Side chains at an antibody interface with a pterin dehydratase

A histidine, able both to form hydrogen bonds and to offer a flat ring for packing, stood on a helix of the target, a putative pterin-4-alpha-carbinolamine dehydratase from Micrococcaceae. Variants of an antibody Fv were compared against the surface around it. All structures and outcomes described here were computed predictions, and none was tested by experiment.

Target sequence: MSPDEVLNTEELERNLQRLPGWSYEAGTLRTRVACASAQQAIDLFAEIAELAQQAEHHPDVDWRFDKLLIALTSHDVGGKITARDVALAQQISHAVLAAQADLG

Starting design: VH: EVQLVQSGAEVKKPGSSVKVSCKASGGTFSNAVVSWVRQAPGQGLEWMGVIYPILGDTNYAQKFQGRVTITADESTSTAYMELSSLRSEDTAVYYCARMGKAKEEKKKGYYWGQGTLVTVSS VL: NFMLTQPHSVSESPGKTVTISCTRSSGKKFTKRVQWYQQRPGSAPTTVIYDKNNRPSGVPDRFSGSIDSSSNSASLTISGLKTEDEADYYCQSNDALQQHYVFGGGTKLTVL

Here is the predicted structure of the unmutated complex.
């Protein structure tokens, strides 16, 4: 699947099964990250920002004390889910688990 | 407290495969990250790969890509590493290492198994 | 990928302080995801520092970790050296993008 390909409903459902802790809502992939402290949330946000910079694809991130609310969509294709969103969601999941924060 | 218990030492012939197990006792694999690391005699630590058991995702060091398979069984809290097409250079102690917190704990755990010696000889 | 470079060996007398360096090759700066492992001969490694400067339960407070962003290096500092501290020490970090784990070559600490 190319990075710019918009996922149809069947593809989206398959990919969501491989993204425990993520949900789909109105053209976005969403998750909530719960950290042990505000400092851990800050540090993890910095790691997620680095992932986004390398991928040249950026989520919306809402930092609230010890939590991060993360949303992914591809604005360049009208706010739909592409393979880029799925790939970055997977990378974020790996970083969250490696930091021993809670995903979902 | 979580302990990682690995399977026993093995002697293998070149060209064969080995599968080493790593069972977590006193906890679960939930939110765990399990790495496999080896150490050849007199050498340093060499990372082989990682599995995220709750996700089912793996990532392997390029050197081992195509020869290593890492799996996990959450129901038994056991991770496995299988290395195929063995050569004498694969003689090493193989370690599993777990990063993650227990489901009920907020602190990070960093645990190592006791190691499994794999000797590859004719 | 990047490399982590450690001195091959360091030595110091009991009661003194030693610092073991871990320098990341060119590229991105260290994140706080730096671990230090102690390995005595014939034994599995154990974790003495995780995430830059945190000690696991049971590790004495004379073990400490730091990062110097100007030199892009991490350090393990052991004060009040004891003969039981004689071991190999490895630093480890990861490439968050590729999720690859990288170990330093190890440092043999001799306590004389």
């Amino acid at each position: 699947m190319s990075p710019d390909e918009v996922l149809n409903t069947e593809e989206l459902e398959r990919n969501l099964q491989r993204l425990p802790g993520w949900s789909y809502e109105a053209g976005t992939l969403r998750t909530r990250v719960a950290c042990a402290s505000a400092q851990q949330a800050i540090d993890l946000f910095a790691e997620i920002a680095e992932l986004a910079q390398q991928a040249e694809h950026h989520p919306d991130v809402d930092w609230r004390f010890d939590k991060l609310l993360i949303a992914l969509t591809s604005h360049d294709v009208g706010g739909k889910i592409t393979a880029r969103d799925v790939a970055l969601a997977q990378q974020i999941s790996h970083a969250v688990l490696a930091a021993q924060a809670d995903l979902g | 407290e979580v302990q990682l218990v690995q399977s026993g030492a093995e002697v293998k012939k070149p060209g064969s495969s080995v599968k080493v197990s790593c069972k977590a006792s006193g906890g679960t694999f939930s939110n765990a990250v399990v790495s496999w690391v080896r150490q050849a005699p007199g050498q340093g630590l060499e990372w082989m790969g990682v599995i995220y058991p709750i996700l089912g995702d793996t990532n392997y060091a390029q050197k081992f890509q195509g020869r290593v398979t890492i799996t996990a069984d959450e129901s038994t809290s056991t991770a496995y590493m299988e290395l195929s097409s063995l050569r004498s250079e694969d003689t090493a102690v193989y370690y599993c290492a777990r990063m993650g917190k227990a489901k009920e704990e907020k602190k990070k755990g960093y645990y190592w198994g006791q190691g499994t010696l794999v000797t590859v000889s004719s | 990928n990047f490399m982590l470079t450690q001195p091959h060996s360091v030595s110091e007398s009991p009661g003194k302080t030693v610092t073991i360096s871990c320098t990341r090759s060119s590229g991105k700066k260290f994140t706080k995801r730096v671990q230090w492992y102690q390995q005595r001969p014939g034994s599995a490694p154990t974790t003495v520092i995780y995430d830059k400067n945190n000690r696991p339960s049971g590790v004495p407070d004379r073990f400490s970790g730091s990062i110097d962003s100007s030199s892009n290096s991490a350090s393990l500092t052991i004060s009040g050296l004891k003969t039981e501290d004689e071991a190999d020490y490895y630093c480890q970090s990861n490439d968050a993008l590729q999720q690859h784990y990288v170990f330093g070559g190890g440092t043999k600490l001799t306590v004389l």

Binder residues carry the prefix H: for the heavy chain or L: for the light chain, and target residues carry none. Numbering is sequential along each chain and follows no antibody scheme.

In the starting design, CDR-H2 lay against the histidine, H94, and nearby L97. CDR-H3 met the target loop containing Q100 and D102, while CDR-L1 faced the acidic helix residues D43, E47 and E50. Each trial was made from the working design, the best variant up to that point.

The first trial changed D to E at position H:57, and the prediction placed it below the working design. The aspartate in CDR-H2 had rested against H94 and hydrogen bonded to both Q90 and H94. With glutamate, the complex could not be modelled with confidence. Since the charge was unchanged, the extra length was a likely cause.

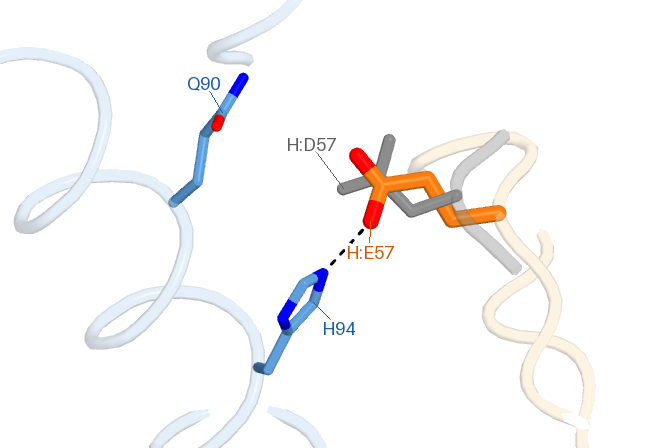
D to E at position H:57, with the old side chain in gray, the new one in orange, and target residues Q90 and H94 in blue. These views use one predicted model apiece and draw its polar contacts as dashes; the text goes by what most predictions agree on, which may be fewer bonds.

M to F at position H:99 was predicted to be neutral for binding. Methionine at this CDR-H3 position had only grazed Q100, and the aromatic ring did no more. Methionine was retained.

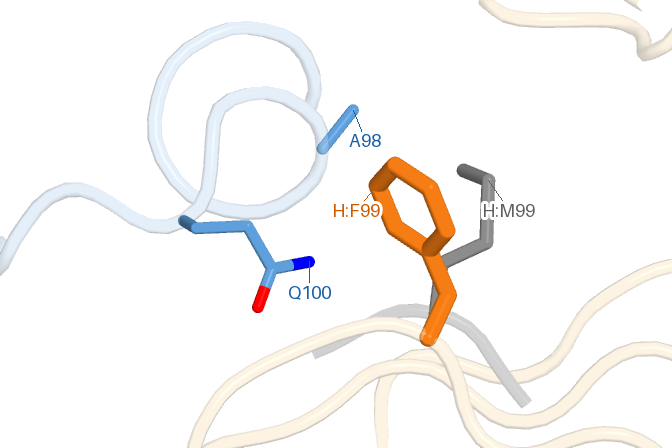
M to F at position H:99, with target residues A98 and Q100.

When R to M at position L:33 was put into the binder, predicted affinity fell. This CDR-L1 arginine had lain against E47 and A98, forming a salt bridge with the former and a hydrogen bond to the backbone of the latter. The variant had no reliable placement. Methionine preserves a long, flexible chain but lacks the charge and the hydrogen bond donors, which suggested that the polar end of arginine mattered.

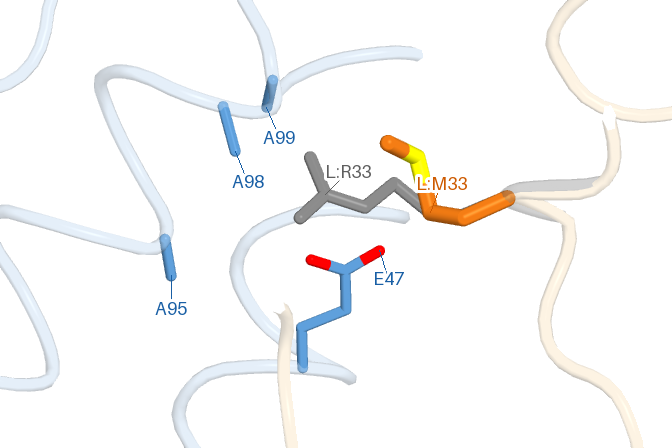
R to M at position L:33, with target residues E47, A95, A98 and A99.

Applied together, L to F at position H:55, G to L at position H:100 and R to H at position L:33 were predicted to be highly detrimental. H:L55 had packed against P20, S93 and L97, the backbone of H:G100 had bonded to Q100, and L:R33 had paired with E47. No dependable model of the new complex emerged. Crowding by the larger side chains and loss of the salt bridge were both plausible, but the trial could not separate them.

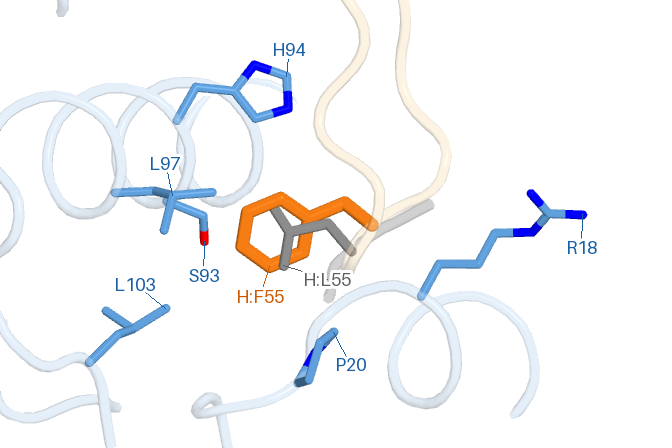
L to F at position H:55, with target residues including P20, S93, H94 and L97.

The next trial combined V to D at position H:33, K to Y at position H:106 and G to S at position H:109, and the calculation ranked it below the working design. The binder took a different pose, in which none of the new residues held a steady contact. H:V33 had packed against L97 and the backbone of H:G109 had bonded to Q100, whereas H:K106 had made no lasting contact. A carboxylate is a poor partner for leucine, though this was only one possible reason for the decline.

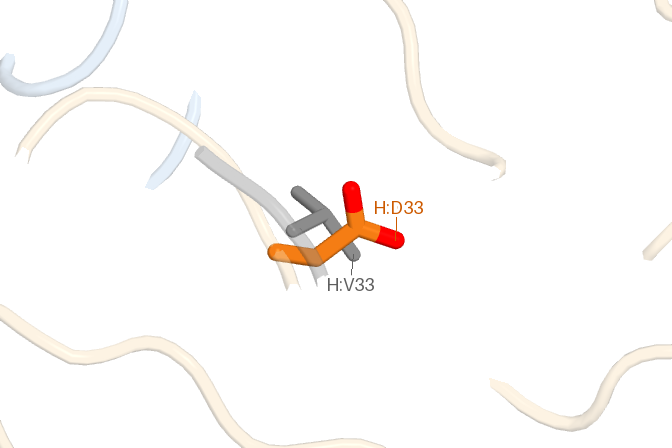
V to D at position H:33, with the old binder laid onto the new pose and no target residue near enough to draw.

K to R at position H:101 was neutral for predicted binding and was not kept. Arginine preserved the backbone hydrogen bond from this CDR-H3 position to Q100, but lysine's salt bridge with D102 disappeared, as did the bond from H:D57 to Q90. Neither lost interaction therefore appeared essential.

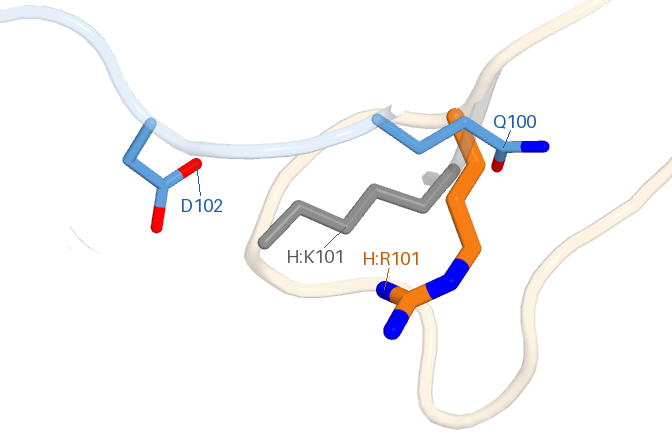
K to R at position H:101, with target residues Q100 and D102.

With V to Y at position H:33 and R to K at position L:33 in the binder, expected affinity fell sharply. Valine had touched L97 and arginine had engaged E47 and A98, but the variant could not be placed with confidence. Tyrosine may have been too large, or lysine may have lacked the reach and hydrogen bonding geometry of arginine. Keeping the positive charge was not enough in this combination.

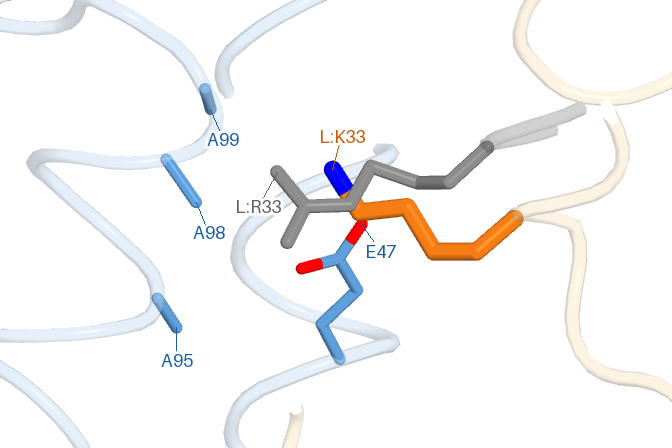
R to K at position L:33, with target residues E47, A95, A98 and A99.

Applied as a set, D to T at position H:57, K to G at position H:101 and K to L at position H:107 were predicted to be highly beneficial. Threonine kept the hydrogen bond to H94 without the one to Q90, and H:L55 gained packing against H94. In CDR-H3, glycine gave up lysine's bonds to Q100 and D102 and only brushed Q100. The new leucine, replacing a lysine with no steady contact, also brushed Q100.

Hydrogen bonds were lost elsewhere too, from H:G100 to Q100, from H:K108 to A99 and from L:R33 to A98. A closer fit around H94 or a less strained, less charged CDR-H3 may have outweighed these losses, but no single mutation could be credited. All three entered the working design.

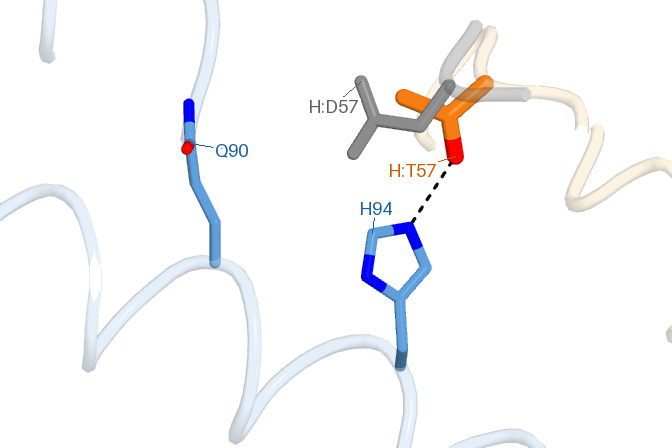
D to T at position H:57, with target residues Q90 and H94.

Modelling T to R at position H:57 placed it far below the working design. Threonine had hydrogen bonded to H94, whereas arginine left the pose uncertain. Taken with the glutamate result, this suggested that long side chains fitted poorly here, whichever charge they carried.

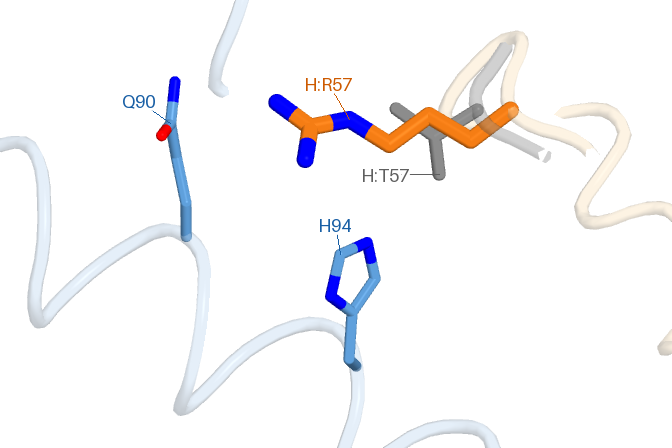
T to R at position H:57, with target residues Q90 and H94.

T to G at position H:57, together with K to Y at position L:28, was strongly unfavorable for computed binding. Glycine lost the hydrogen bond to H94, and tyrosine in CDR-L1 exchanged a salt bridge with E50 for packing against Q54. Each mutation removed a polar interaction, so either or both could have been responsible.

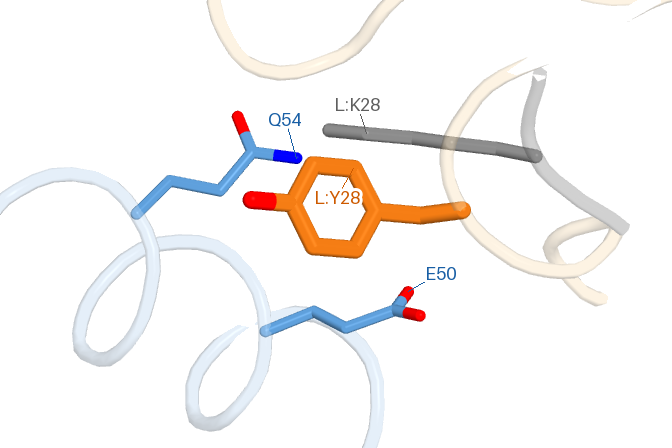
K to Y at position L:28, with target residues E50 and Q54.

When N to E at position H:31 was introduced, predicted affinity dropped. The CDR-H1 asparagine had packed against L97 and, in the working design, hydrogen bonded to D102. Glutamate made only a glancing contact with L97. Its carboxylate could not donate a hydrogen bond as the amide had, and was probably repelled by D102.

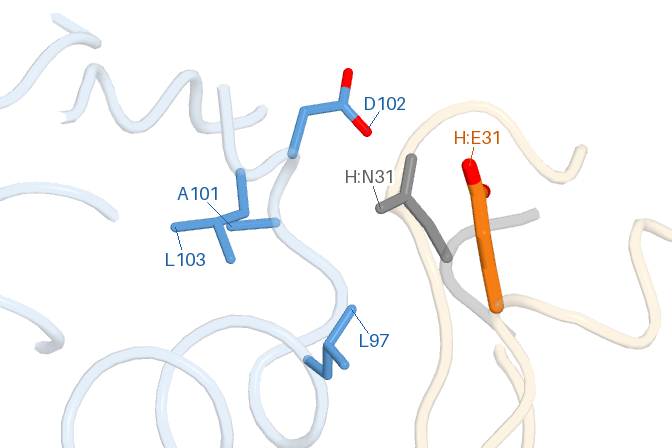
N to E at position H:31, with target residues L97, A101, D102 and L103.

Applied to this binder, Y to S at position H:52 and G to S at position H:101 were predicted to be very damaging. The CDR-H2 tyrosine had packed against both H94 and L97, while the glycine had lightly touched Q100. The variant gave no trustworthy pose. Removing the aromatic surface was a plausible cause, although serine might also have restricted a backbone shape that glycine allowed.

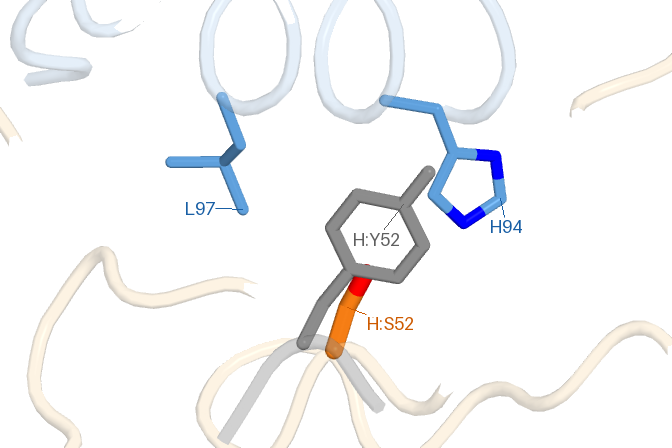
Y to S at position H:52, with target residues H94 and L97.

The prediction for A to H at position H:102 put it below the working design. Alanine had joined CDR-H3 to Q100 through a hydrogen bond between the two backbones, and histidine kept no stable contact. The larger side chain may have shifted the loop, which is one way a mutation can break a bond made only by main chain atoms.

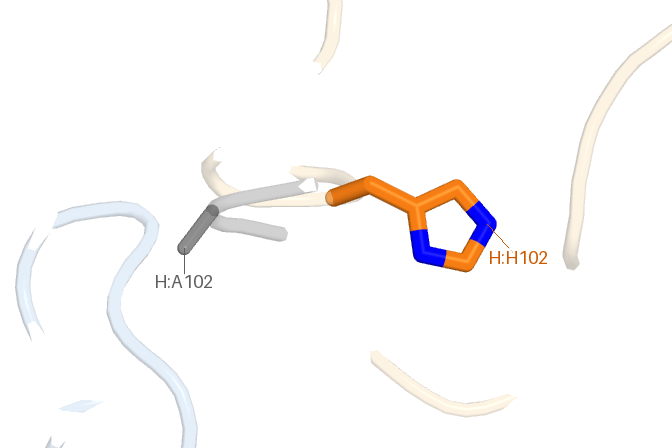
A to H at position H:102, with the old binder laid onto the new pose and no target residue near enough to draw.

K to I at position L:29 was predicted to be favorable for binding. Neither residue at this CDR-L1 position touched the target steadily, but the pose shifted. H:G100 regained its backbone bond to Q100, H:A102 packed against D102, and H:K103 formed a salt bridge with D102. Meanwhile L:K32 lost its packing and salt bridge with D43. The benefit seemed to be indirect, arising from how the binder sat, and the mutation was carried forward.

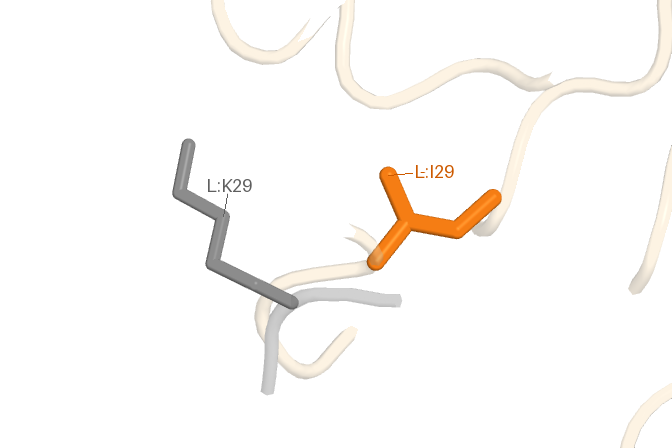
K to I at position L:29, with the old binder laid onto the new pose and no target residue within drawing distance.

When D to E at position L:51 and L to T at position L:97 were put in together, predicted affinity held. The CDR-L2 aspartate had sat near the like charge of D43, and glutamate instead skimmed Q40 and A98 through Q100. In CDR-L3, threonine gave up leucine's packing against E50, L51 and Q54 for faint contacts with Q91 and H94. Gains elsewhere, including a hydrogen bond from L:T31 to E50, may have balanced losses such as the salt bridge from L:K52 to D43. Neither mutation was kept.

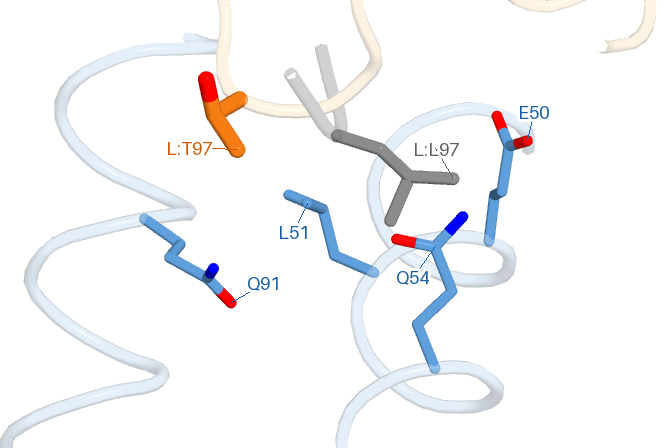
L to T at position L:97, with target residues E50, L51, Q54 and Q91.

Applied as a pair, D to H at position L:51 and Q to S at position L:99 were predicted to be neutral. Histidine removed the negative charge near D43, bonded to the backbone of A98 and packed against A99 and Q100. Serine lost glutamine's contact with H94, and among other changes in CDR-L3, L:L97 came away from L51 and Q54. The effects may have cancelled, and the working design stayed as it was.

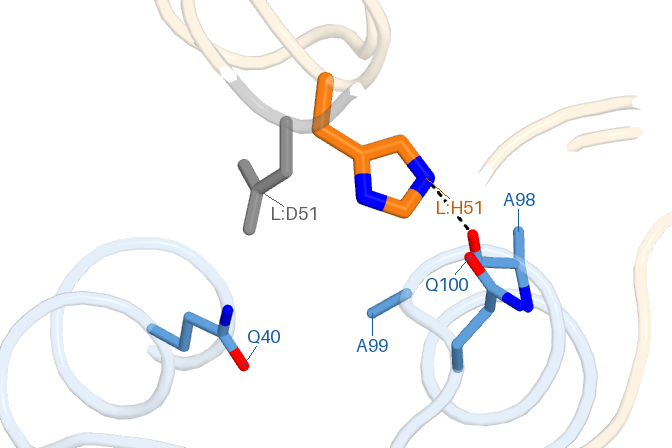
D to H at position L:51, with target residues Q40, A98, A99 and Q100.

Modelling P to L at position H:53 with Y to M at position L:101 placed the pair above the working design. Neither position, in CDR-H2 and CDR-L3 respectively, had a steady target contact before or after. On the target, L97 gained H:I54 as a packing partner and lost H:V33. Replacing proline might have let CDR-H2 settle differently, but the contacts did not clearly explain the gain. Both mutations were carried forward.

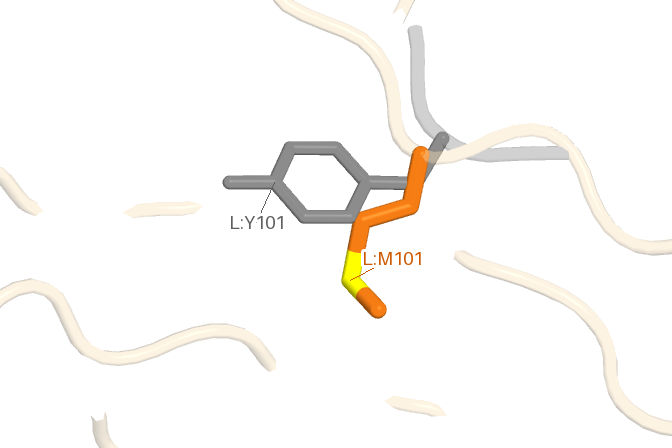
Y to M at position L:101, with no target residue close enough to draw.

F to R at position L:30 was neutral for predicted binding. Phenylalanine in CDR-L1 had made marginal contact with Q39 and D43, and arginine only grazed D43. Placing a positive charge near the acid produced no salt bridge, and phenylalanine was retained.

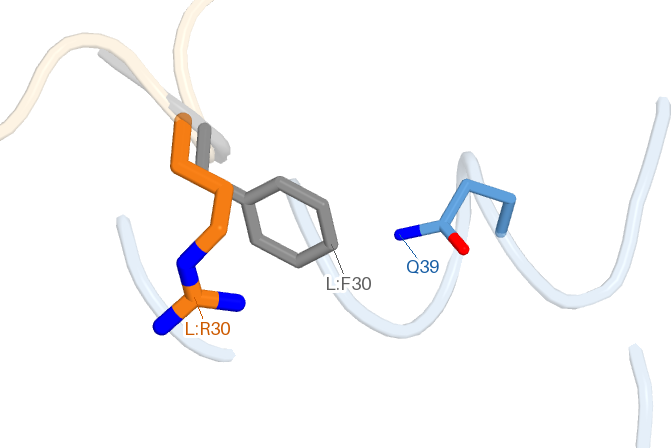
F to R at position L:30, with target residue Q39.

The best design overall carried H:L53, H:T57, H:G101, H:L107, L:I29 and L:M101. It ranked far above the start in predicted binding, and its interface was modelled with confidence.

Final design: VH: EVQLVQSGAEVKKPGSSVKVSCKASGGTFSNAVVSWVRQAPGQGLEWMGVIYLILGTTNYAQKFQGRVTITADESTSTAYMELSSLRSEDTAVYYCARMGGAKEEKLKGYYWGQGTLVTVSS VL: NFMLTQPHSVSESPGKTVTISCTRSSGKIFTKRVQWYQQRPGSAPTTVIYDKNNRPSGVPDRFSGSIDSSSNSASLTISGLKTEDEADYYCQSNDALQQHMVFGGGTKLTVL

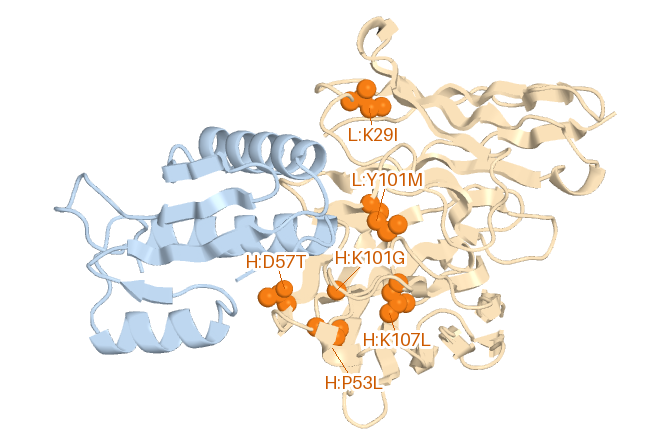
The whole final complex, with the target in pale blue, the binder in pale orange and the side chains that differ from the start as orange spheres.

Around H94 and L97, the predictions favored aromatic and aliphatic packing from H:Y52, H:I54 and H:L55, with a short hydrogen bonding side chain such as threonine at H:57. At Q100, they favored a CDR-H3 able to form hydrogen bonds involving backbone atoms, through H:G100, H:L107, H:K108 and H:G109. That loop carried small residues at H:101 and H:102, and a lysine at H:103 to pair with D102. Along the acidic helix, the preferred design set positive side chains against the acids, with L:R33 at E47, L:K32 at E50 and L:K52 at D43. Of these, the arginine had the most direct support, since every variant that replaced it fared worse.

The predictions argued against long, charged side chains at H:57, an acid at H:31 near D102, bulk at H:102 and loss of arginine at L:33. Shrinking H:Y52, replacing H:V33 or enlarging the CDR-H3 glycines also looked unfavorable, although those changes were made only alongside others. Added contacts did not always improve predicted binding, while some mutations with no steady contact did, probably by changing how the loops met the target.